The binder covers a patch of the longin domain of Dictyostelium discoideum vesicle-associated membrane protein 7A, where a helix bearing leucines and basic side chains lies beside a tyrosine-bearing strand and a loop with a glutamate.

Target: ILYACVSYKGVCLVEHKIANGNFIDLARRLITKIPPTSKKIYTSENHNFHYISENDLAFLCLCHEKLGVQIPSEFLSDIRQQFIRSYGQSFSQNSPTATYDPFIRVL

Starting antibody Fv: VH: QVQLVQSGAEVKKPGSSVKVSCKASGGSLDDYAIHWVRQAPGQGLEWIGRIVPENGKTNYNQKFKGRATITADKSTSTAYMELSSLRSEDTAVYYCARVDLEIPGFFDYWGQGTLVTVSS VL: QIQLTQSPSSLSASVGDRVTITCSASSSIFFMYWYQQKPGKAPKAWIYYDDILESGVPSRFSGSGSGTDYTLTISSLQPEDFATYYCQQDYNNIYTFGGGTKVEIK

Structure prediction before any mutation:
């Protein structure tokens, strides 16, 4: 997994760059395009962008295609459960800067 | 500075094949995909296919399925596109173009083009 | 396969005019890319991720759009902007181009 983030209504709440690369611009543009509820993979060249969303809360990770589908899917499901457990219904697109930074270690 | 240098113009007869080369100077192909795009005289751009040299994976426009073959030689930093069973409508300038795998989908550098003329 | 329809196919405008080129996709896509091509030359990388200008592209150029409808705008047309502009998309590793828009300076 090269990159992961959590967004709400197209706004990045927290992100973690796991490997070197210029994926932040791509990821931030992708989160603005994720439907309110979805589970999909966007593939370009040799990278897969896995995302799940429900009620405008979205979880995205970027992976090399070699990683397949299962590990990224389980990762997104796991971080979604942990995020909801940590913040419940008390998240907002207008939260103060760094509000969700404690979640970086989960990402 | 990256440059993509293509092989020279070719004149071919109908039914023959052509193989165009595209050499990347100043770097490895490991971080890139190489695409092939053609442009018939006075016409627009048409994607043929691409290769990711790192793993040898190819993908083709369905229109060229069975006629186009794209390969790469990482040791010489060179990609190739072979088009078989040539027809007069295959007369075009053939471009190779590079995609940085960290900015997927964007053709950031283009070769100078190779004119292939198919005539009897 | 996603088809891109560019409009107009050609236009003539005066230096200083605002020019808008549209590109419509047959179904929703994630990113639009744009290229400039001058006669007798290879295309040049111009705009990526809908609205990010490639290095060296003048700030009078801008991109916008989402879903199926995208635009390239030249805020004040200059003589060196005479070219054909192509849109392109990459959804699901299938790459398609629009038919091109030829911009001529009056």
């Amino acid at each position: 997994i090269l990159y992961a983030c959590v967004s709400y209504k197209g706004v990045c709440l927290v992100e973690h760059k796991i490997a070197n690369g210029n994926f932040i611009d791509l990821a931030r543009r992708l989160i603005t395009k994720i439907p309110p509820t979805s589970k999909k993979i966007y593939t370009s060249e040799n990278h897969n962008f896995h995302y799940i969303s429900e009620n405008d809360l979205a979880f995205l990770c970027l992976c090399h295609e070699k990683l397949g589908v299962q590990i990224p899917s389980e990762f997104l499901s796991d971080i979604r459960q942990q995020f909801i457990r940590s913040y419940g219904q008390s998240f907002s697109q207008n939260s103060p800067t760094a509000t969700y930074d404690p979640f970086i270690r989960v990402l | 500075q990256v440059q993509l240098v293509q092989s020279g113009a070719e004149v071919k007869k109908p039914g023959s094949s052509v193989k165009v080369s595209c050499k990347a100077s100043g770097g490895s192909l490991d971080d890139y995909a190489i695409h092939w795009v053609r442009q018939a005289p006075g016409q627009g751009l048409e994607w043929i296919g691409r290769i990711v040299p790192e793993n040898g994976k190819t993908n083709y426009n369905q229109k060229f399925k069975g006629r186009a073959t794209i390969t790469a030689d990482k040791s010489t930093s060179t990609a190739y596109m072979e088009l078989s069973s040539l027809r007069s409508e295959d007369t075009a300038v053939y471009y190779c173009a590079r995609v940085d795998l960290e900015i997927p989908g964007f053709f950031d550098y283009w070769g100078q083009g190779t004119l292939v003329t198919v005539s009897s | 396969q996603i088809q891109l329809t560019q409009s107009p196919s050609s236009l003539s405008a005066s230096v200083g005019d605002r020019v808008t080129i549209t590109c419509s996709a047959s179904s929703s896509i994630f990113f639009m890319y744009w290229y400039q091509q001058k006669p007798g030359k290879a295309p040049k990388a111009w705009i990526y991720y809908d609205d990010i200008l490639e290095s060296g592209v003048p700030s009078r150029f801008s991109g916008s759009g989402s879903g199926t409808d995208y635009t390239l705008t030249i805020s004040s047309l200059q003589p060196e902007d005479f070219a054909t502009y192509y849109c392109q998309q990459d959804y699901n590793n299938i790459y398609t181009f629009g038919g091109g828009t030829k911009v001529e300076i009056k």

All structures and binding outcomes here are computed, not measured. Numbering is sequential along each chain and follows no antibody scheme. Binder residues are marked VH or VL, and unmarked residues are the target's. Each variant is built on the running best, initially the starting Fv.

If VL Y95F is introduced, the predicted verdict for binding is no change. Removing this CDR-L3 hydroxyl costs a hydrogen bond to E45, which may be dispensable because the carboxylate has other partners, including VH R50. The starting design stays.

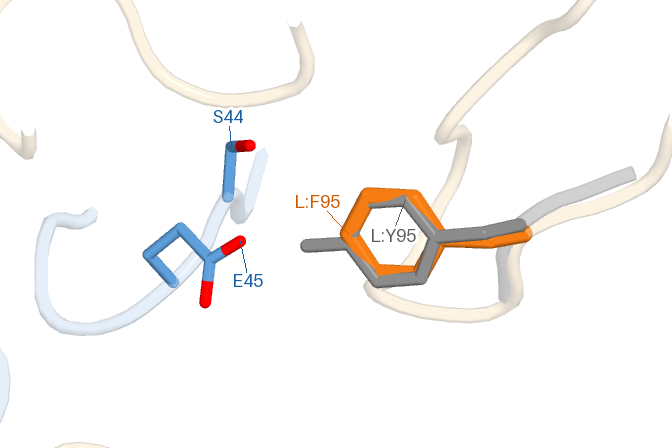
VL Y95F near target S44 and E45, with the old side chain gray, the new one orange and target residues blue. Throughout, dashed lines are the polar contacts of just the one model drawn; the text follows the consensus of the predictions, so the two can differ.

VH A33S + VL F30D vs. the running best: predicted equivalent, and not kept. The CDR-H1 serine adds a hydrogen bond to E45. In CDR-L1, aspartate trades ring packing against K33 and Y51 for a K40 salt bridge and a Y51 hydrogen bond. Hydrogen bonds lost elsewhere, to E45 and S44, may offset these gains.

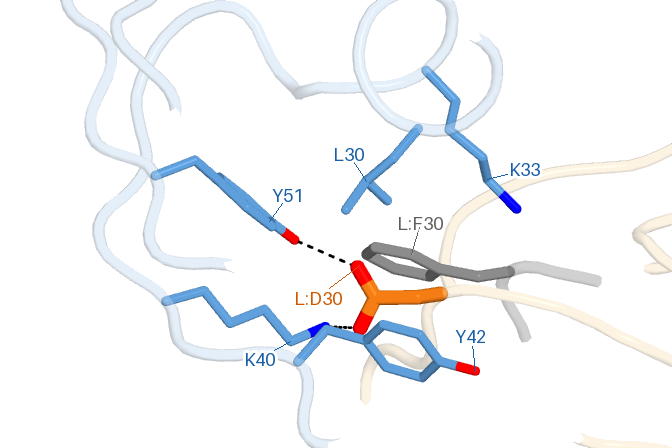
VL F30D with target L30, K33, K40, Y42 and Y51.

Modelled outcome of VH E54P + VH E102N + VL N93Q: greatly destabilizes the complex, so the set is dropped. The original residues supply, respectively, a K66 salt bridge, packing against G21 and F23, and hydrogen bonds to the backbone of T43 and E45. The variant cannot be placed reliably on the target, leaving the cause unresolved.

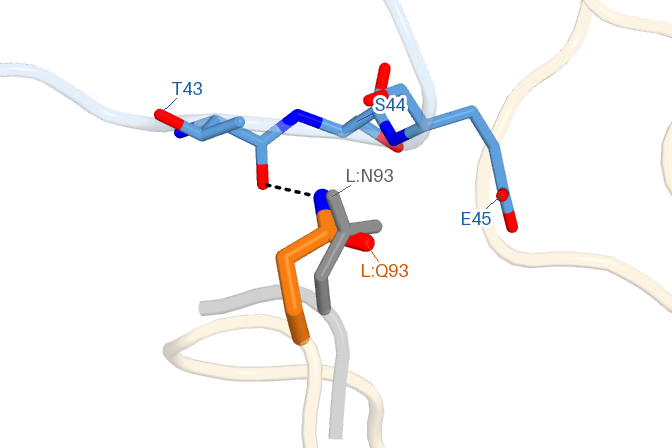
VL N93Q with target T43, S44 and E45.

Re: VH L101I + VL D90E + VL N93L on this binder, looser binding is predicted. In CDR-L3, the longer glutamate still hydrogen-bonds to Y42 and S44, but leucine only packs where asparagine bonds to the target backbone. The CDR-H3 isoleucine rests against H47 instead of E45 and N46. Any of these could contribute, and none is kept.

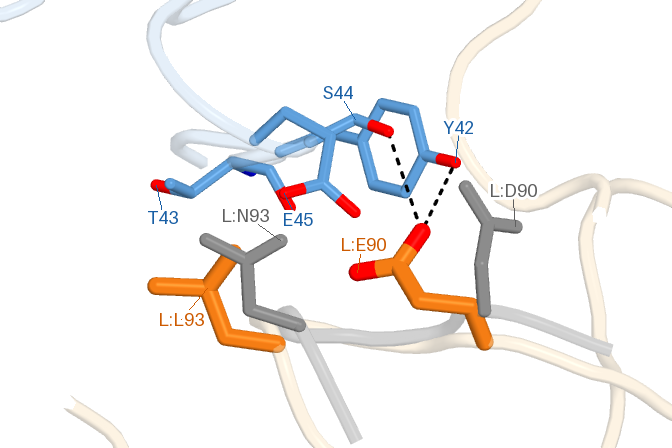
VL N93L and VL D90E along target Y42 to E45.

For VL Y91E, the computed effect on binding is null. This CDR-L3 position exchanges aromatic packing against Y42 for a salt bridge with K40, while VL N93 loses its backbone bond to T43. The trade appears even, and the running best stands.

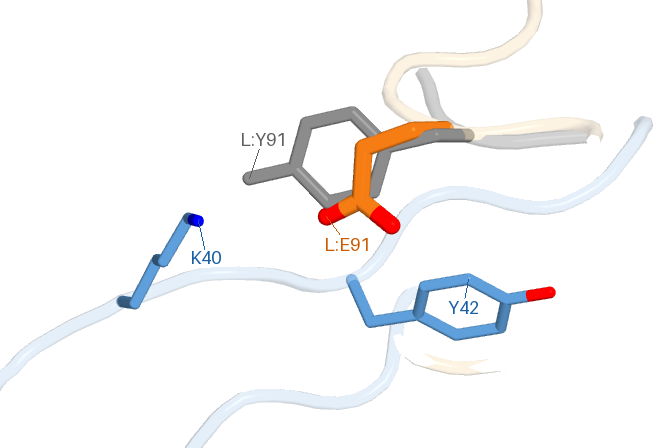
VL Y91E beside target K40 and Y42.

Quick pass on VH V52L + VL F30D + VL Y91E + VL N92D: seems to help predicted binding. VL D30 and VL E91 replace aromatic rings and both form salt bridges with K40, while VL Y33 and VL D90 gain contact with Y42. The other substituted residues only graze the target. Surrounding the lysine with carboxylates is a plausible benefit, though no single substitution can be credited. This becomes the running best.

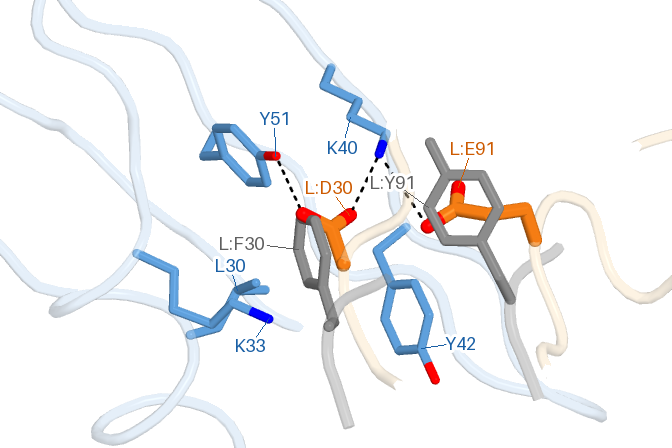
VL F30D and VL Y91E with target K33, K40, Y42 and Y51.

If VH L52D + VL D30F is introduced, no change in binding is expected. The restored phenylalanine gives up the K40 salt bridge but adds packing against K33 and Y51, suggesting that this site accepts either chemistry. The CDR-H2 aspartate loses only glancing contacts. Neither is kept.

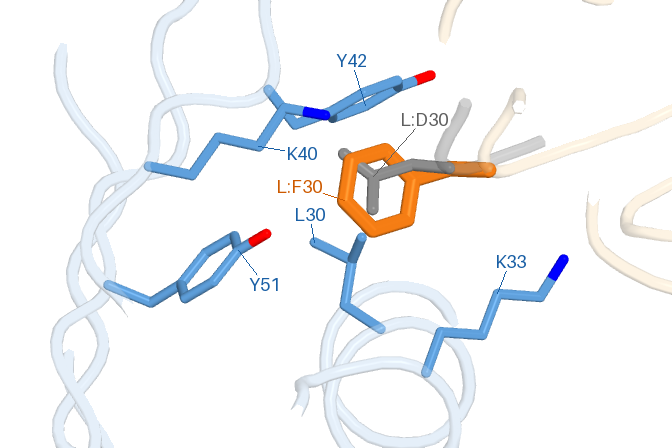
VL D30F among target L30, K33, K40, Y42 and Y51.

VH G105S + VL D50W vs. the running best: predicted weaker, and set aside. The CDR-L2 tryptophan lies against R29 and K33 but cannot replace aspartate's salt bridge to K33. In CDR-H3, serine loses glycine's backbone hydrogen bond to S44. The added packing apparently does not repay the polar losses.

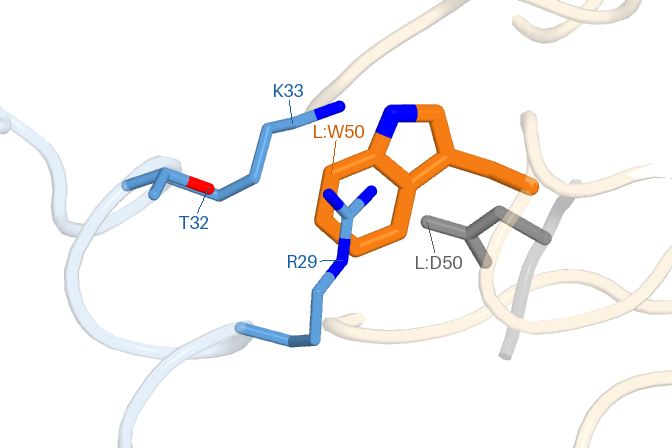
VL D50W near target R29, T32 and K33.

Predicted outcome of VH V99A + VL D30F + VL D90E: destabilizes the complex. The CDR-H3 alanine withdraws from E45, phenylalanine forfeits the K40 salt bridge, and glutamate shifts its packing from Y42 to S44. VL D90E again appears in a weaker variant, which makes its extra length suspect without isolating it. The set is dropped.

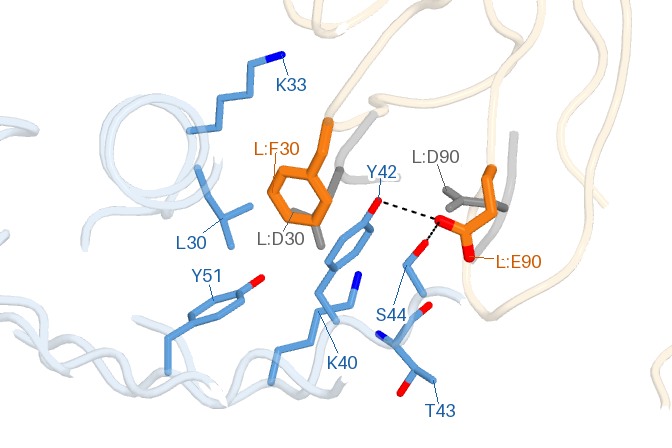
VL D30F and VL D90E with target K33, K40, Y42 and S44.

Re: VH A33S + VH E54I, the model has the binder holding the target slightly more tightly. Serine turns a packing contact with E45 into a hydrogen bond, a natural fit for a carboxylate. VH position 54, in CDR-H2, has no persistent contact before or after. The serine offers the more visible explanation, although it brings no net gain alongside VL F30D in the starting design. Both substitutions carry forward.

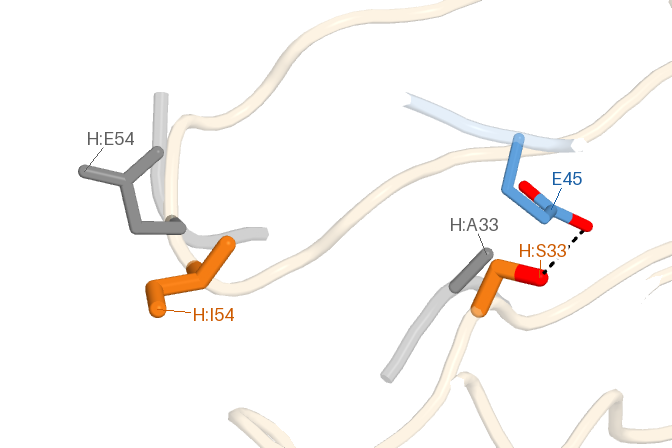
VH A33S and VH E54I with target E45.

For VH I103T + VH F106L + VH F107L, the computed effect on binding is favorable. None of these CDR-H3 residues steadily engages the target beforehand, and afterward only the threonine brushes N22. VH N55 gains a hydrogen bond to E65. Direct contacts explain little, though smaller side chains may let the loop settle differently. This is the new running best.

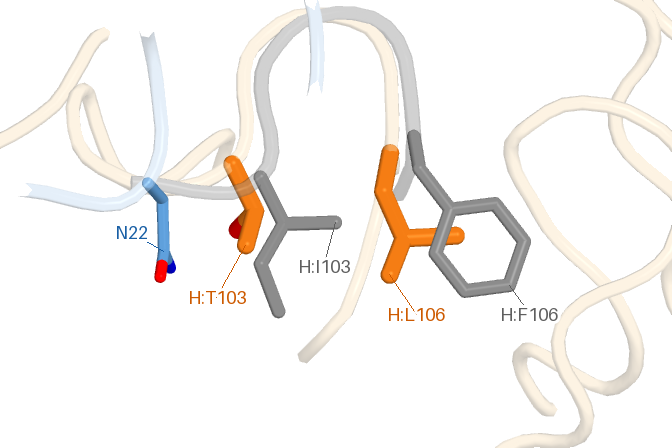
VH I103T and VH F106L with target N22.

Quick pass on VH P104Y + VL D30E + VL Y49P: seems to hurt predicted binding badly. The contacts do not show why, since the CDR-H3 tyrosine reaches more of the target, glutamate keeps the K40 salt bridge, and the CDR-L2 proline still meets L26. Removing a proline from one loop and adding one to another may disturb their shapes. Nothing is kept.

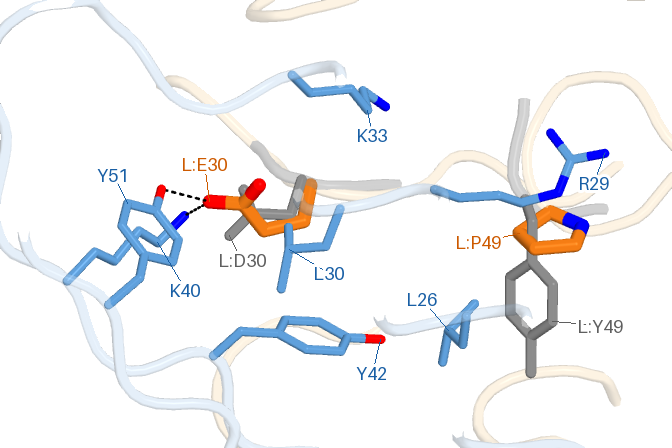
VL D30E and VL Y49P with target L26, R29, K40 and Y51.

If VH R50S + VH L52T + VH G105Q + VL D90I is introduced, the predicted verdict is severe impairment. The CDR-H2 salt bridge from VH R50 to E45 disappears, as do the VL D90 hydrogen bonds to Y42 and S44 and the VH L52 packing against N46. Glutamine bonds to Y42 and the T43 backbone, apparently without compensating. The running best stands.

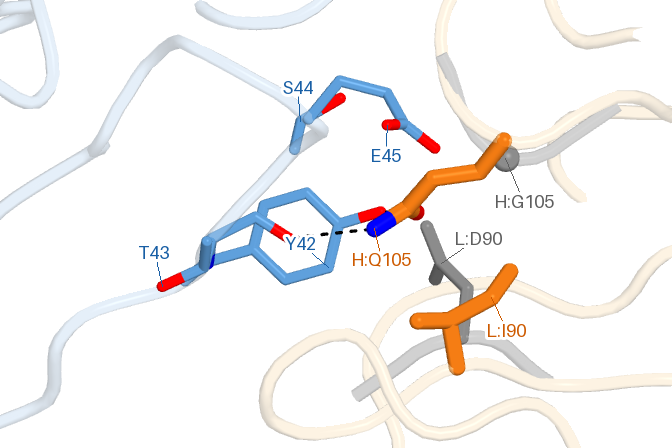
VH G105Q and VL D90I along target Y42 to E45.

VH L101R + VL D30I + VL D50M + VL D90H vs. the running best: predicted far weaker, and discarded. The set removes the carboxylates that engage K40, K33, Y42 and S44, along with a leucine that lies against E45. Lost charge complementarity is a reasonable guess, but the modelled complex is too uncertain to show new contacts.

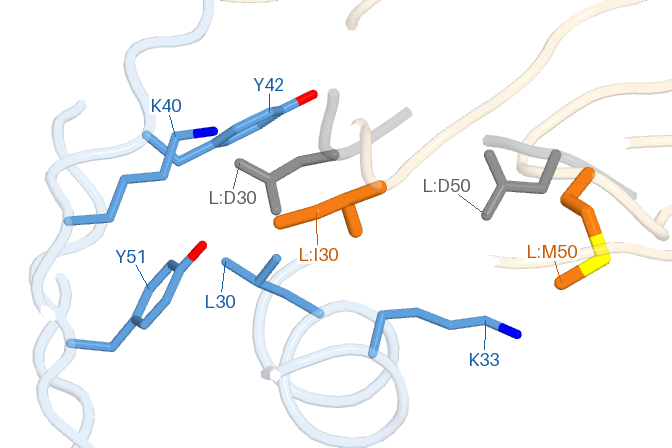
VL D30I and VL D50M with target K33, K40, Y42 and Y51.

Computed outcome of VL I29Y + VL F31L + VL Y49Q: strongly destabilizes the complex. The new CDR-L1 tyrosine reaches P35, but leucine loses the ring's packing against L30 and Y42, and glutamine leaves L26 for R29. Neighboring VL D30 also loses its K40 salt bridge, suggesting that the loop is displaced. The set is dropped.

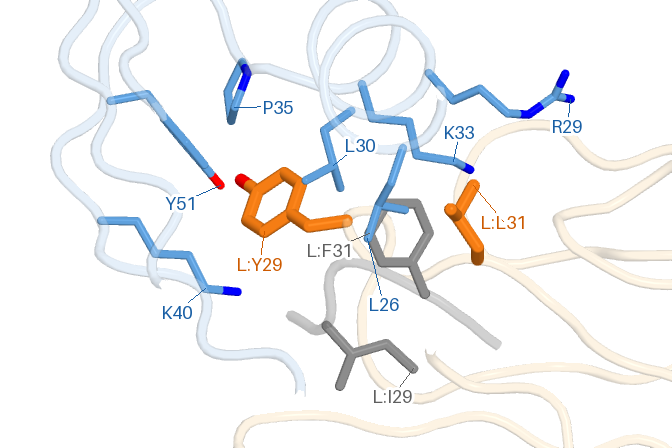
VL F31L and VL I29Y with target L26, R29, L30, K33 and P35.

Re: VH V99A on this binder, tighter binding is predicted, and it carries forward. Valine presses against E45, whereas alanine hardly reaches it. No new contact explains the gain, though less nonpolar bulk beside the carboxylate may help. The earlier loss with VH V99A may therefore reflect its companion substitutions or the different background.

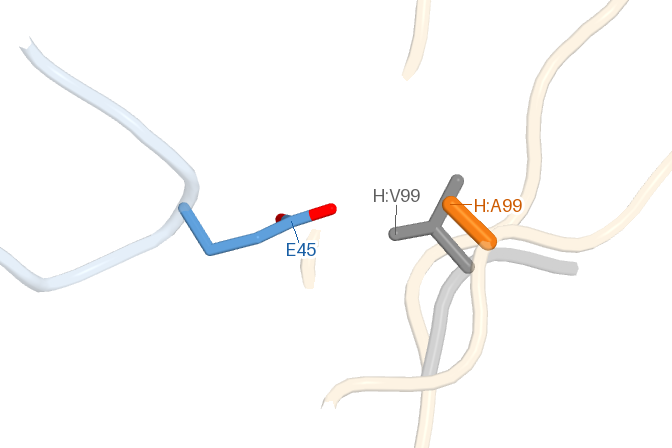
VH V99A beside target E45.

For VH R50N + VL Y33M, the expected effect on binding is unfavorable. Asparagine, short and uncharged, loses the E45 salt bridge, while the CDR-L1 methionine gives up only a faint contact with Y42. The arginine is the likelier cause, consistent with the variant containing VH R50S. Neither substitution is kept.

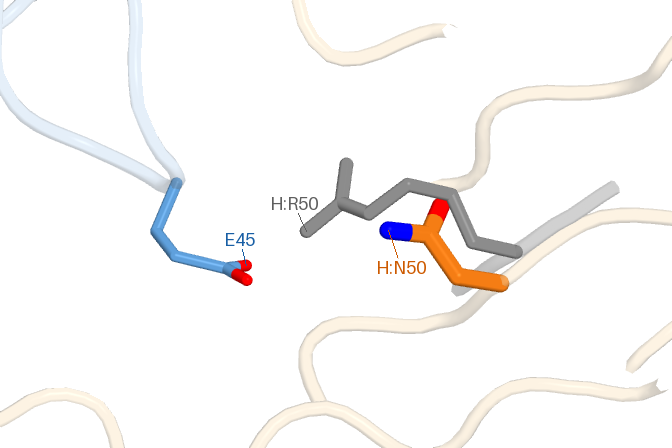
VH R50N beside target E45.

The overall best design carries VH A33S + V52L + E54I + V99A + I103T + F106L + F107L and VL F30D + Y91E + N92D. It is predicted to bind far better than the start, with a confidently modelled interface.

Final Fv: VH: QVQLVQSGAEVKKPGSSVKVSCKASGGSLDDYSIHWVRQAPGQGLEWIGRILPINGKTNYNQKFKGRATITADKSTSTAYMELSSLRSEDTAVYYCARADLETPGLLDYWGQGTLVTVSS VL: QIQLTQSPSSLSASVGDRVTITCSASSSIDFMYWYQQKPGKAPKAWIYYDDILESGVPSRFSGSGSGTDYTLTISSLQPEDFATYYCQQDEDNIYTFGGGTKVEIK

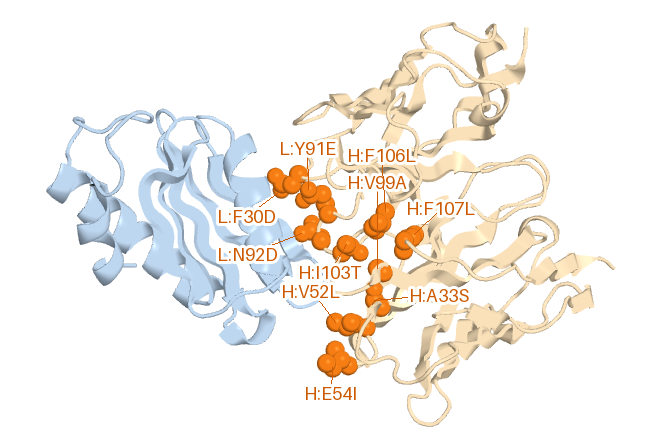
The final complex, with the target pale blue, the binder pale orange and side chains that differ from the start as orange spheres.

The predictions favor an acidic light chain facing the target's basic residues: VL D30 and VL E91 at K40, VL D50 at K33, and VL D51 at R29. VL position 30 also appears to tolerate phenylalanine. Aromatic VL F31 and VL Y49 cover the helix around L26, while short polar VL D90 and VL N93 hydrogen-bond to Y42 and the E45 backbone.

On the heavy chain, they favor a positive charge and a small hydrogen-bond donor at E45, supplied by VH R50 and VH S33, with packing from VH L101 and little bulk at VH position 99. VH N55 and VH K57 give E65 polar and basic partners, and smaller side chains at VH positions 103, 106 and 107 are favored as a group.

The predictions argue against removing VH R50 or VL D50, replacing VL D90 or VL N93, stripping the helix-facing aromatics, or altering loop prolines and glycines. These cautions come from combined substitutions, so each position's share is uncertain.